# A nanobody on the helical face of Methyltransferase type 11

The surface this nanobody covers on Methyltransferase type 11 is mostly helical, with aromatic and aliphatic side chains set among polar ones. All structures and binding effects here are computed, and only experiments could confirm them.

Target: MVVEVFKTNVHKEADKNYVIAVIQSQFPHYKVNFDLEDCDKILRVEGVELEAKNIIDYVNCLGYLCIALE

Starting nanobody: QVQLVETGGGLVQAGGSLRLSCVASGGTFRILPPGWFRQAPGKERDFVAGIVLSNGSTYYQDSVKGRFTISRDNAKNTVYLQMNSLKPEDTAVYYCKAVENSSPSDVDFGSVWGRGTLVTVSS

Co-folded model of the target and the binder:
């Protein structure tokens, strides 16, 4: 089980819901949520054999910034 | 390689309606959902509406919910945005977006934007 966290520029609830839906359509078994109250608009993804690069690529392709946090 | 062309923009009075089309050519949309974005002068590109192709679920920015409807015609590789009850603040260049590749690990993985279609809503 791997957890990855990302800084994003996703500010609004509608954008969040859209991004979550897209990630889950590709990775149905991942747990995905945002902390929009955080100044970094934190995206958290939890799953088996999760690779941060794949999440970054999908989020960037939707038109949003996504940077992995250590 | 997929190319996207937006049509249907124009000048309309407040309270009016427009229907935007996004036609894909040179391929088919992948699994990822096509979406509509808009950019007003001096602002960042903003999410408007999206549709998840696998189950038909739709998502809307709060400012357009109830006024705009996204839909898809699978046979024509076309995504539509029906815009009703238009307001001056809806004035922007509208873009459609899709992903042309099947996997993020593919070196050709990337998103596709159309050229945009201008919508001007006069008061």
């Amino acid at each position: 089980m791997v957890v990855e966290v990302f800084k994003t520029n996703v500010h609004k609830e509608a954008d969040k819901n859209y991004v979550i839906a897209v990630i889950q359509s590709q990775f149905p078994h991942y747990k995905v949520n945002f902390d929009l109250e955080d100044c970094d608009k934190i995206l958290r993804v939890e799953g088996v054999e999760l690779e941060a690069k794949n999440i970054i690529d999908y989020v960037n392709c939707l038109g949003y910034l996504c940077i992995a946090l250590e | 390689q997929v190319q996207l062309v937006e049509t249907g923009g124009g000048l309309v009075q407040a309270g009016g309606s427009l229907r935007l089309s996004c036609v894909a050519s040179g391929g088919t949309f992948r699994i990822l959902p096509p979406g509509w974005f808009r950019q007003a002068p001096g602002k960042e590109r903003d999410f408007v509406a999206g549709i998840v192709l696998s189950n038909g679920s739709t998502y809307y920015q709060d400012s357009v919910k109830g006024r705009f409807t996204i839909s898809r015609d699978n046979a024509k590789n076309t995504v539509y945005l029906q815009m009703n009850s238009l307001k001056p603040e809806d004035t922007a260049v509208y873009y459609c977006k899709a992903v042309e590749n099947s996997s993020p690990s593919d070196v050709d993985f990337g998103s596709v934007w159309g050229r945009g279609t201008l919508v001007t809503v006069s008061s």

Numbering runs sequentially along each chain, not by an antibody scheme. Every mutation is in the nanobody, and each trial modifies the running best, initially the starting design.

## The three binding loops

Trial 1 puts serine in place of Ile31, valine in place of Gly50, tyrosine in place of Val52 and isoleucine in place of Ser111. Ile31 has no steady contact, Gly50 grazes target Tyr18, Val52 grazes target Ala21 and Ser25, and Ser111 meets target Cys61. Predicted binding is far weaker, and the mutations are dropped. No reliable pose emerges; three enlarged side chains may crowd the interface.

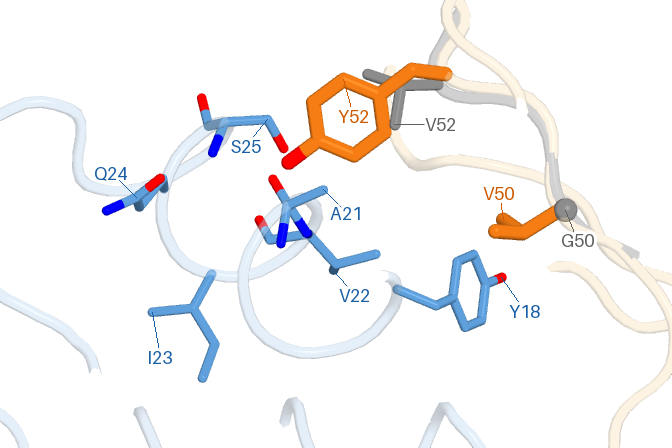
Tyrosine 52 and valine 50 overlaid on the earlier pose near target Tyr18, Ala21 and Ser25, with old side chains gray, new ones orange and target residues blue. The close-ups each come from a single predicted structure, whose polar contacts are dashed; some don't hold up in repeat predictions, and the text doesn't count them.

## CDR3 and the target's Phe27 and Tyr58

Trial 2 tries tyrosine in place of Val107, which has no steady partner. Computed binding is essentially unchanged, so valine stays. The ring reaches target Phe27 and other contacts form, but binder Pro104 loses target Asp57 and Tyr58, perhaps cancelling the gains.

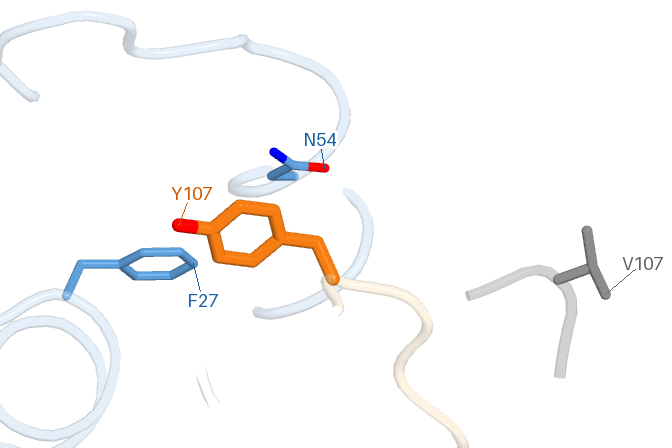
Tyrosine in place of Val107, beside target Phe27 and Asn54.

Trial 3 combines tyrosine in place of Val107 with serine in place of Asn55, leucine in place of Ser102 and serine in place of Pro104. Pro104 lies against target Asn54, Asp57 and Tyr58, Ser102 skims that tyrosine, and the others lack steady contacts. Predicted affinity rises, and all four enter the running best.

Only Tyr107 among them touches the target steadily, at Phe27 and Asn54, while binder Asp106 gains a backbone hydrogen bond to target Gln26. Tyrosine alone did not help, so its companions matter. Removing the rigid proline may let the loop settle differently.

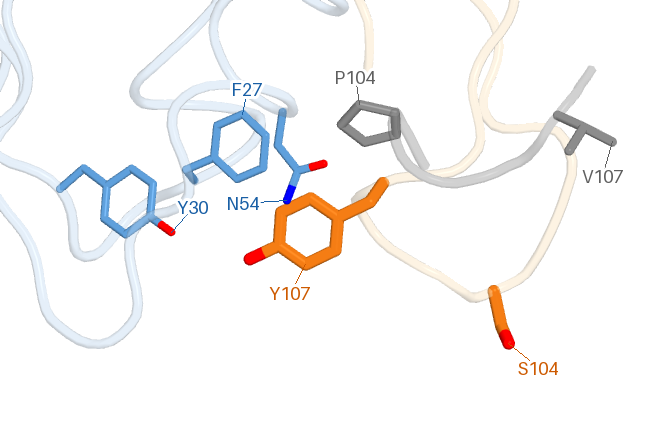
Serine 104 and tyrosine 107 with target Phe27, Tyr30 and Asn54.

Trial 4 tests leucine in place of Phe109, which rests against target Asp57, Tyr58 and Cys61. Computed binding goes down, and phenylalanine is retained. Leucine keeps only the Tyr58 contact, and the hydrogen bond to target Gln26 disappears. A flat ring probably spans this surface better than a shorter, branched chain.

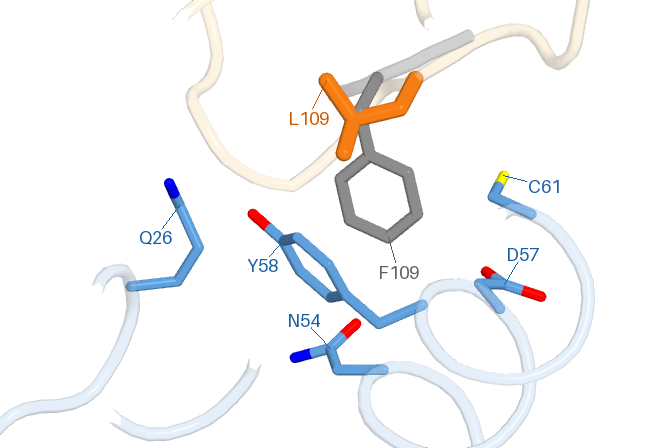
Leucine in place of Phe109, near target Asp57, Tyr58 and Cys61.

## CDR1 and its neighbors across the helices

Trial 5 brings tryptophan in place of both Leu32 and Val52, and isoleucine in place of Tyr107. These respectively brush target Tyr58, contact target Ala21, and lie against target Phe27 and Asn54. The variant underperforms badly in silico and is discarded. With no dependable pose, excess bulk and the lost tyrosine are both plausible causes.

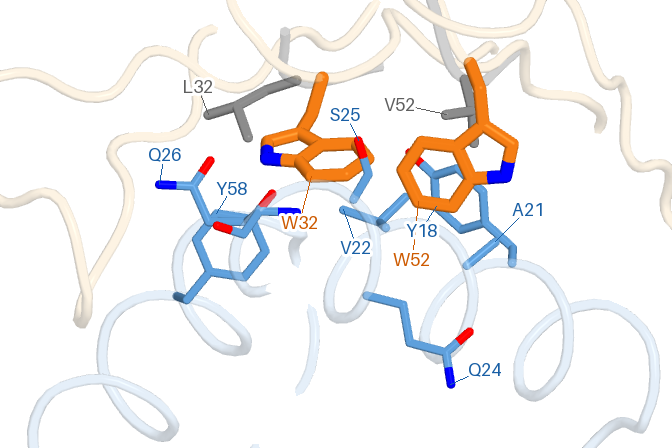
Tryptophans 32 and 52 overlaid on the earlier pose, near target Ala21, Ser25 and Tyr58.

Trial 6 places leucine in place of Gly35, which just reaches target Tyr18. Predicted affinity falls sharply, so glycine remains. The complex cannot be modelled with confidence, suggesting that a large side chain here obstructs the target's ring or disturbs the nanobody's fold.

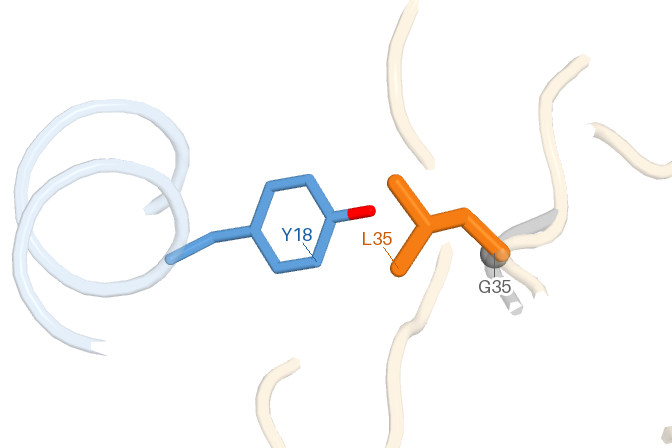
Leucine 35 overlaid on the earlier pose, beside target Tyr18.

Trial 7 introduces arginine in place of Leu32, asparagine in place of Tyr59, methionine in place of Asn101 and tryptophan in place of Phe109. Leu32 and Asn101 lightly touch target Tyr58 and Gln26, respectively. Tyr59 covers target Asn17, Tyr18 and Ala21, and Phe109 covers target Asp57, Tyr58 and Cys61. Computed binding goes down steeply, and nothing is kept. The pose is uncertain, possibly because two well-seated rings change at once.

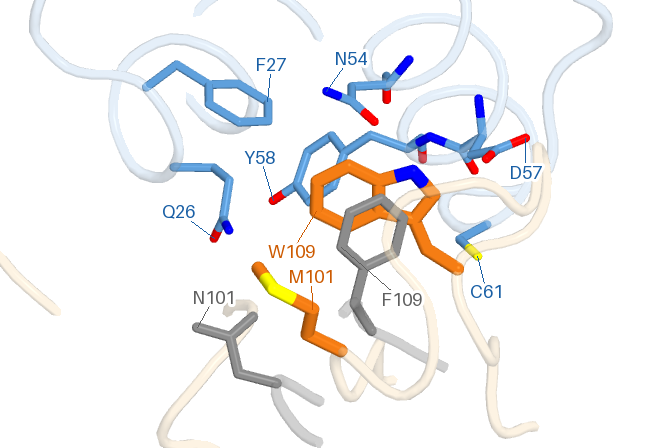
Tryptophan 109 and methionine 101 overlaid on the earlier pose, near target Gln26, Tyr58 and Cys61.

Trial 8 uses tyrosine in place of Leu32, histidine in place of Tyr107 and threonine in place of Phe109. The old residues span the target from Phe27 and Asn54 to Tyr58 and Cys61. Much weaker predicted binding leaves the running best unchanged. No convincing pose appears; reduced nonpolar coverage by CDR3 could contribute.

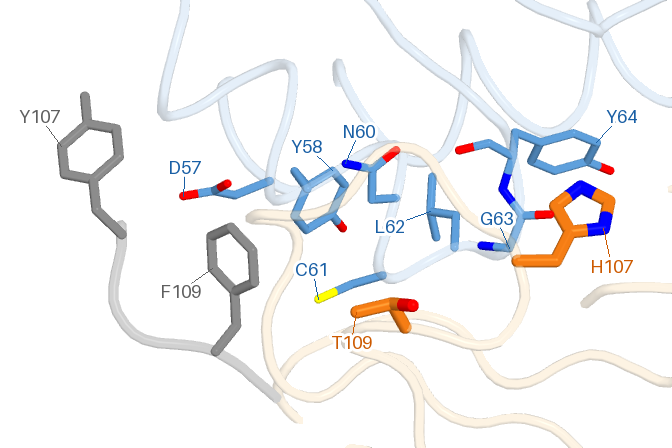
Histidine 107 and threonine 109 overlaid on the earlier pose, with target Asp57, Tyr58 and Cys61.

## Position 107 and its surroundings

Trial 9 has only leucine in place of Tyr107, the partner of target Phe27 and Asn54. Predicted affinity falls, and tyrosine stays. Leucine keeps both contacts, but binder Phe109 trades target Asp57 and Cys61 for Gln26. In this version of the loop, tyrosine may help position its neighbor.

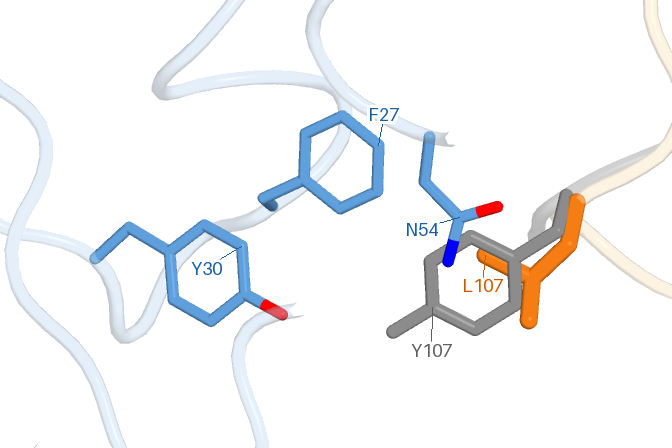
Leucine in place of Tyr107, beside target Phe27 and Asn54.

Trial 10 joins that same mutation to proline in place of Leu102, which has no steady contact, and threonine in place of Asp106, which forms the backbone hydrogen bond to target Gln26. The combination underperforms in silico and is set aside. Leucine again reaches both partners, but the hydrogen bond goes, along with contacts to target Leu62 and Asp57, hinting at a shifted loop.

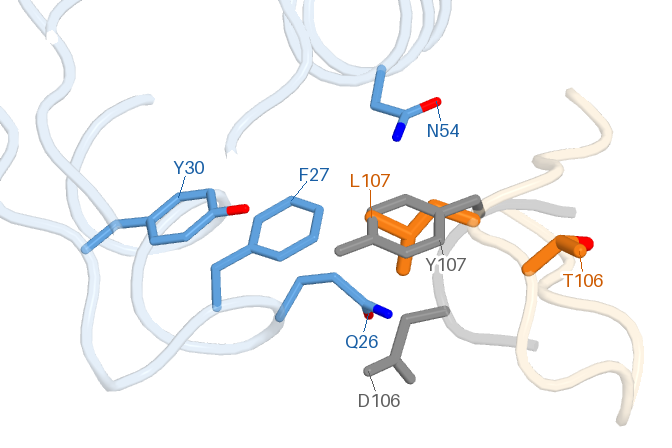
Leucine 107 and threonine 106 with target Gln26, Phe27 and Asn54.

Trial 11 puts glutamate in place of Tyr107, opposite target Phe27 and Asn54. Predicted binding is far weaker, and the mutation is rejected. No trustworthy pose is found. A carboxylate is costly to strip of water, and a phenylalanine probably offers little in return.

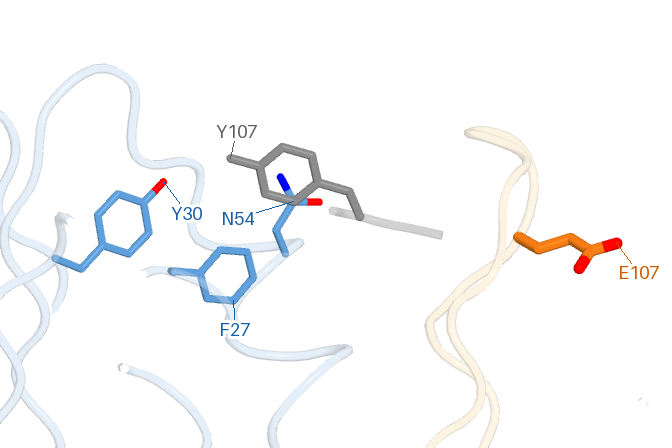
Glutamate 107 overlaid on the earlier pose, near target Phe27 and Asn54.

## Around the target's Tyr18 and Cys61

Trial 12 combines isoleucine in place of Leu32, glycine in place of Tyr59 and leucine in place of Lys97. Leu32 grazes target Tyr58, and Tyr59 covers target Asn17, Tyr18 and Ala21. Lys97 hydrogen-bonds to the backbone of target Cys61 and touches Leu62. Computed binding goes down heavily, so all three revert. The pose is unresolved, and losing either the ring or the hydrogen-bond donor could explain it.

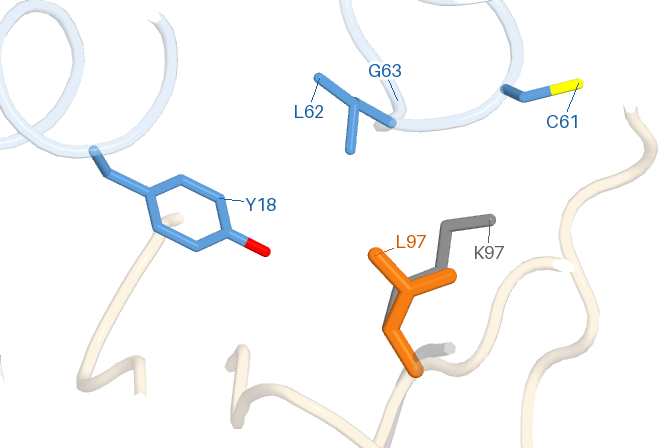
Leucine 97 overlaid on the earlier pose, near target Cys61 and Leu62.

Trial 13 tests isoleucine in place of Pro33, leucine in place of Tyr59 and threonine in place of Gly110. Pro33 meets target Val22, Tyr59 has the partners just described, and Gly110 skims target Cys61. Predicted affinity falls a long way, and none is adopted. Without a credible pose, the missing tyrosine is only one suspect.

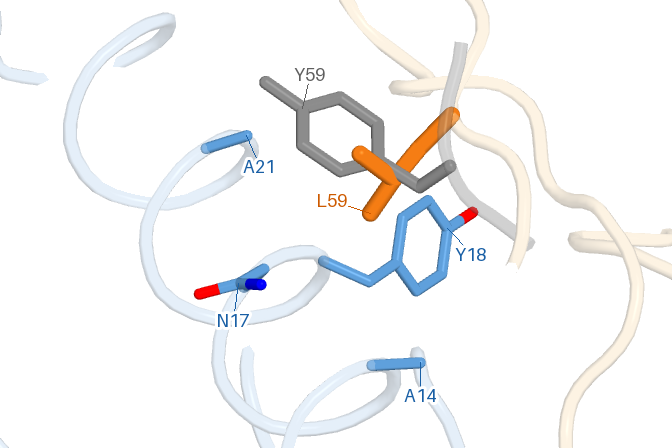
Leucine 59 overlaid with target Asn17, Tyr18 and Ala21.

## The rim and the central helix contacts

Trial 14 tries leucine in place of Glu100, which has no steady target contact. It outperforms the running best in silico and replaces it. Leucine makes no steady contact either, but binder Phe109 exchanges target Asp57 and Cys61 for Gln26 and Phe27, and binder Lys97 lies against target Cys61. The effect may be indirect; the contacts do not explain it.

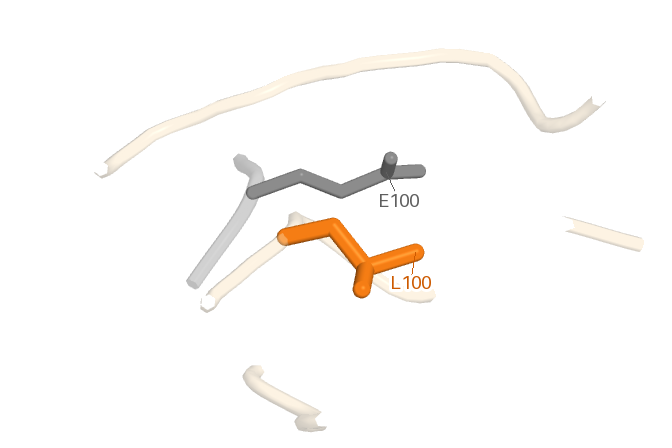
Leucine in place of Glu100, with no target residue close enough to draw.

Trial 15 brings valine in place of Pro33, isoleucine in place of Val52 and arginine in place of Asp108. Of these, only Val52 currently has a steady contact, with target Ala21. Predicted binding is stronger, and all three are carried forward.

Val33 meets target Tyr18 and Val22, Ile52 spans target Ala21, Val22 and Ser25, and Arg108 has no steady partner. Better nonpolar filling may outweigh lost hydrogen bonds to target Ser25 and Gln26, though no mutation is isolated.

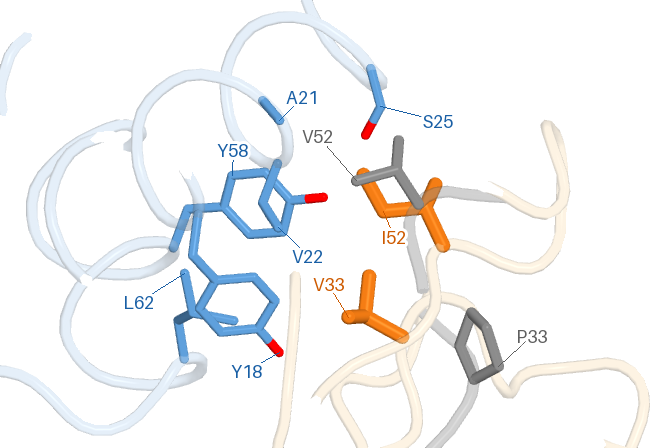
Isoleucine 52 and valine 33 with target Tyr18, Ala21, Val22 and Ser25.

Trial 16 introduces asparagine in place of Ile52, leucine in place of Tyr107, aspartate in place of Gly110 and isoleucine in place of Ser111. Ile52 covers target Ala21, Val22 and Ser25, Tyr107 meets target Phe27 and Asn54, and the other two border target Cys61. Computed binding goes down sharply, and the set is dropped. No pose is well supported, perhaps because polar groups now face nonpolar surface.

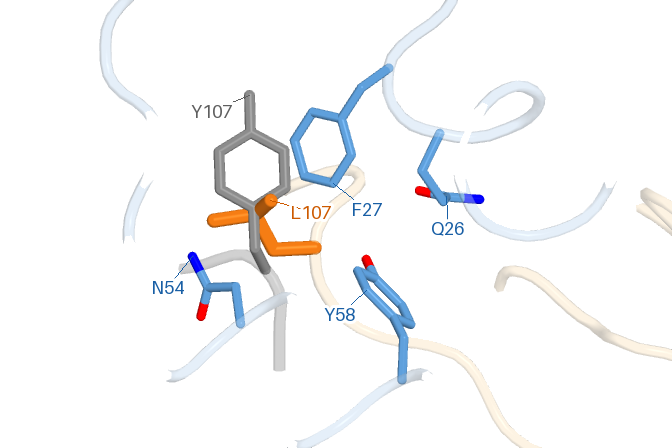
Leucine 107 with target Gln26, Phe27 and Asn54.

## The whole interface

The overall best comes from trial 15, with the mutations of trials 3 and 14 retained. Its modelled interface is confident, and its predicted binding is far stronger than the starting design's.

Final nanobody: QVQLVETGGGLVQAGGSLRLSCVASGGTFRILVPGWFRQAPGKERDFVAGIILSSGSTYYQDSVKGRFTISRDNAKNTVYLQMNSLKPEDTAVYYCKAVLNLSSSDYRFGSVWGRGTLVTVSS

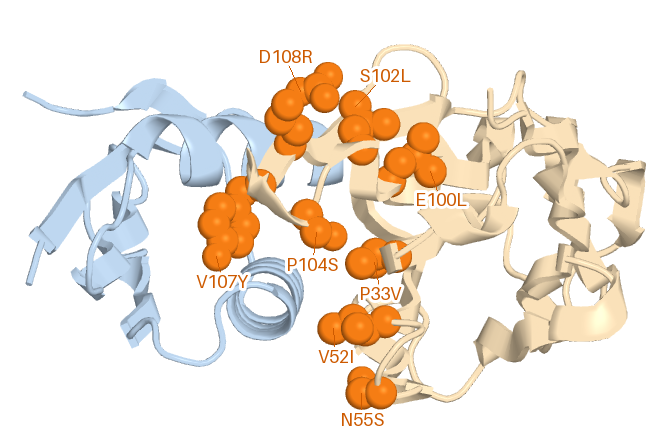
The final complex, target pale blue and binder pale orange, with changed side chains as orange spheres.

The predictions favor compact, branched side chains at binder positions 33 and 52, against target Tyr18, Ala21 and Val22, flanked by binder Phe47 and Tyr59. In CDR3 they favor tyrosine at 107 against target Phe27 and Asn54, and phenylalanine at 109 across target Gln26, Phe27, Tyr58 and Cys61. Binder Val99 and Ser111 also meet target Cys61, and leucine is preferred to glutamate at binder position 100. Hydrogen bonds persist from binder Gln61 to target Asp15 and from binder Lys97 to the target Cys61 backbone.

Single mutations argue against bulk at binder position 35, negative charge at 107, and leucine at 107 or 109. Large rings at 52 and replacements for Leu32 or Tyr59 also look unfavorable, but that evidence comes only from combined mutations.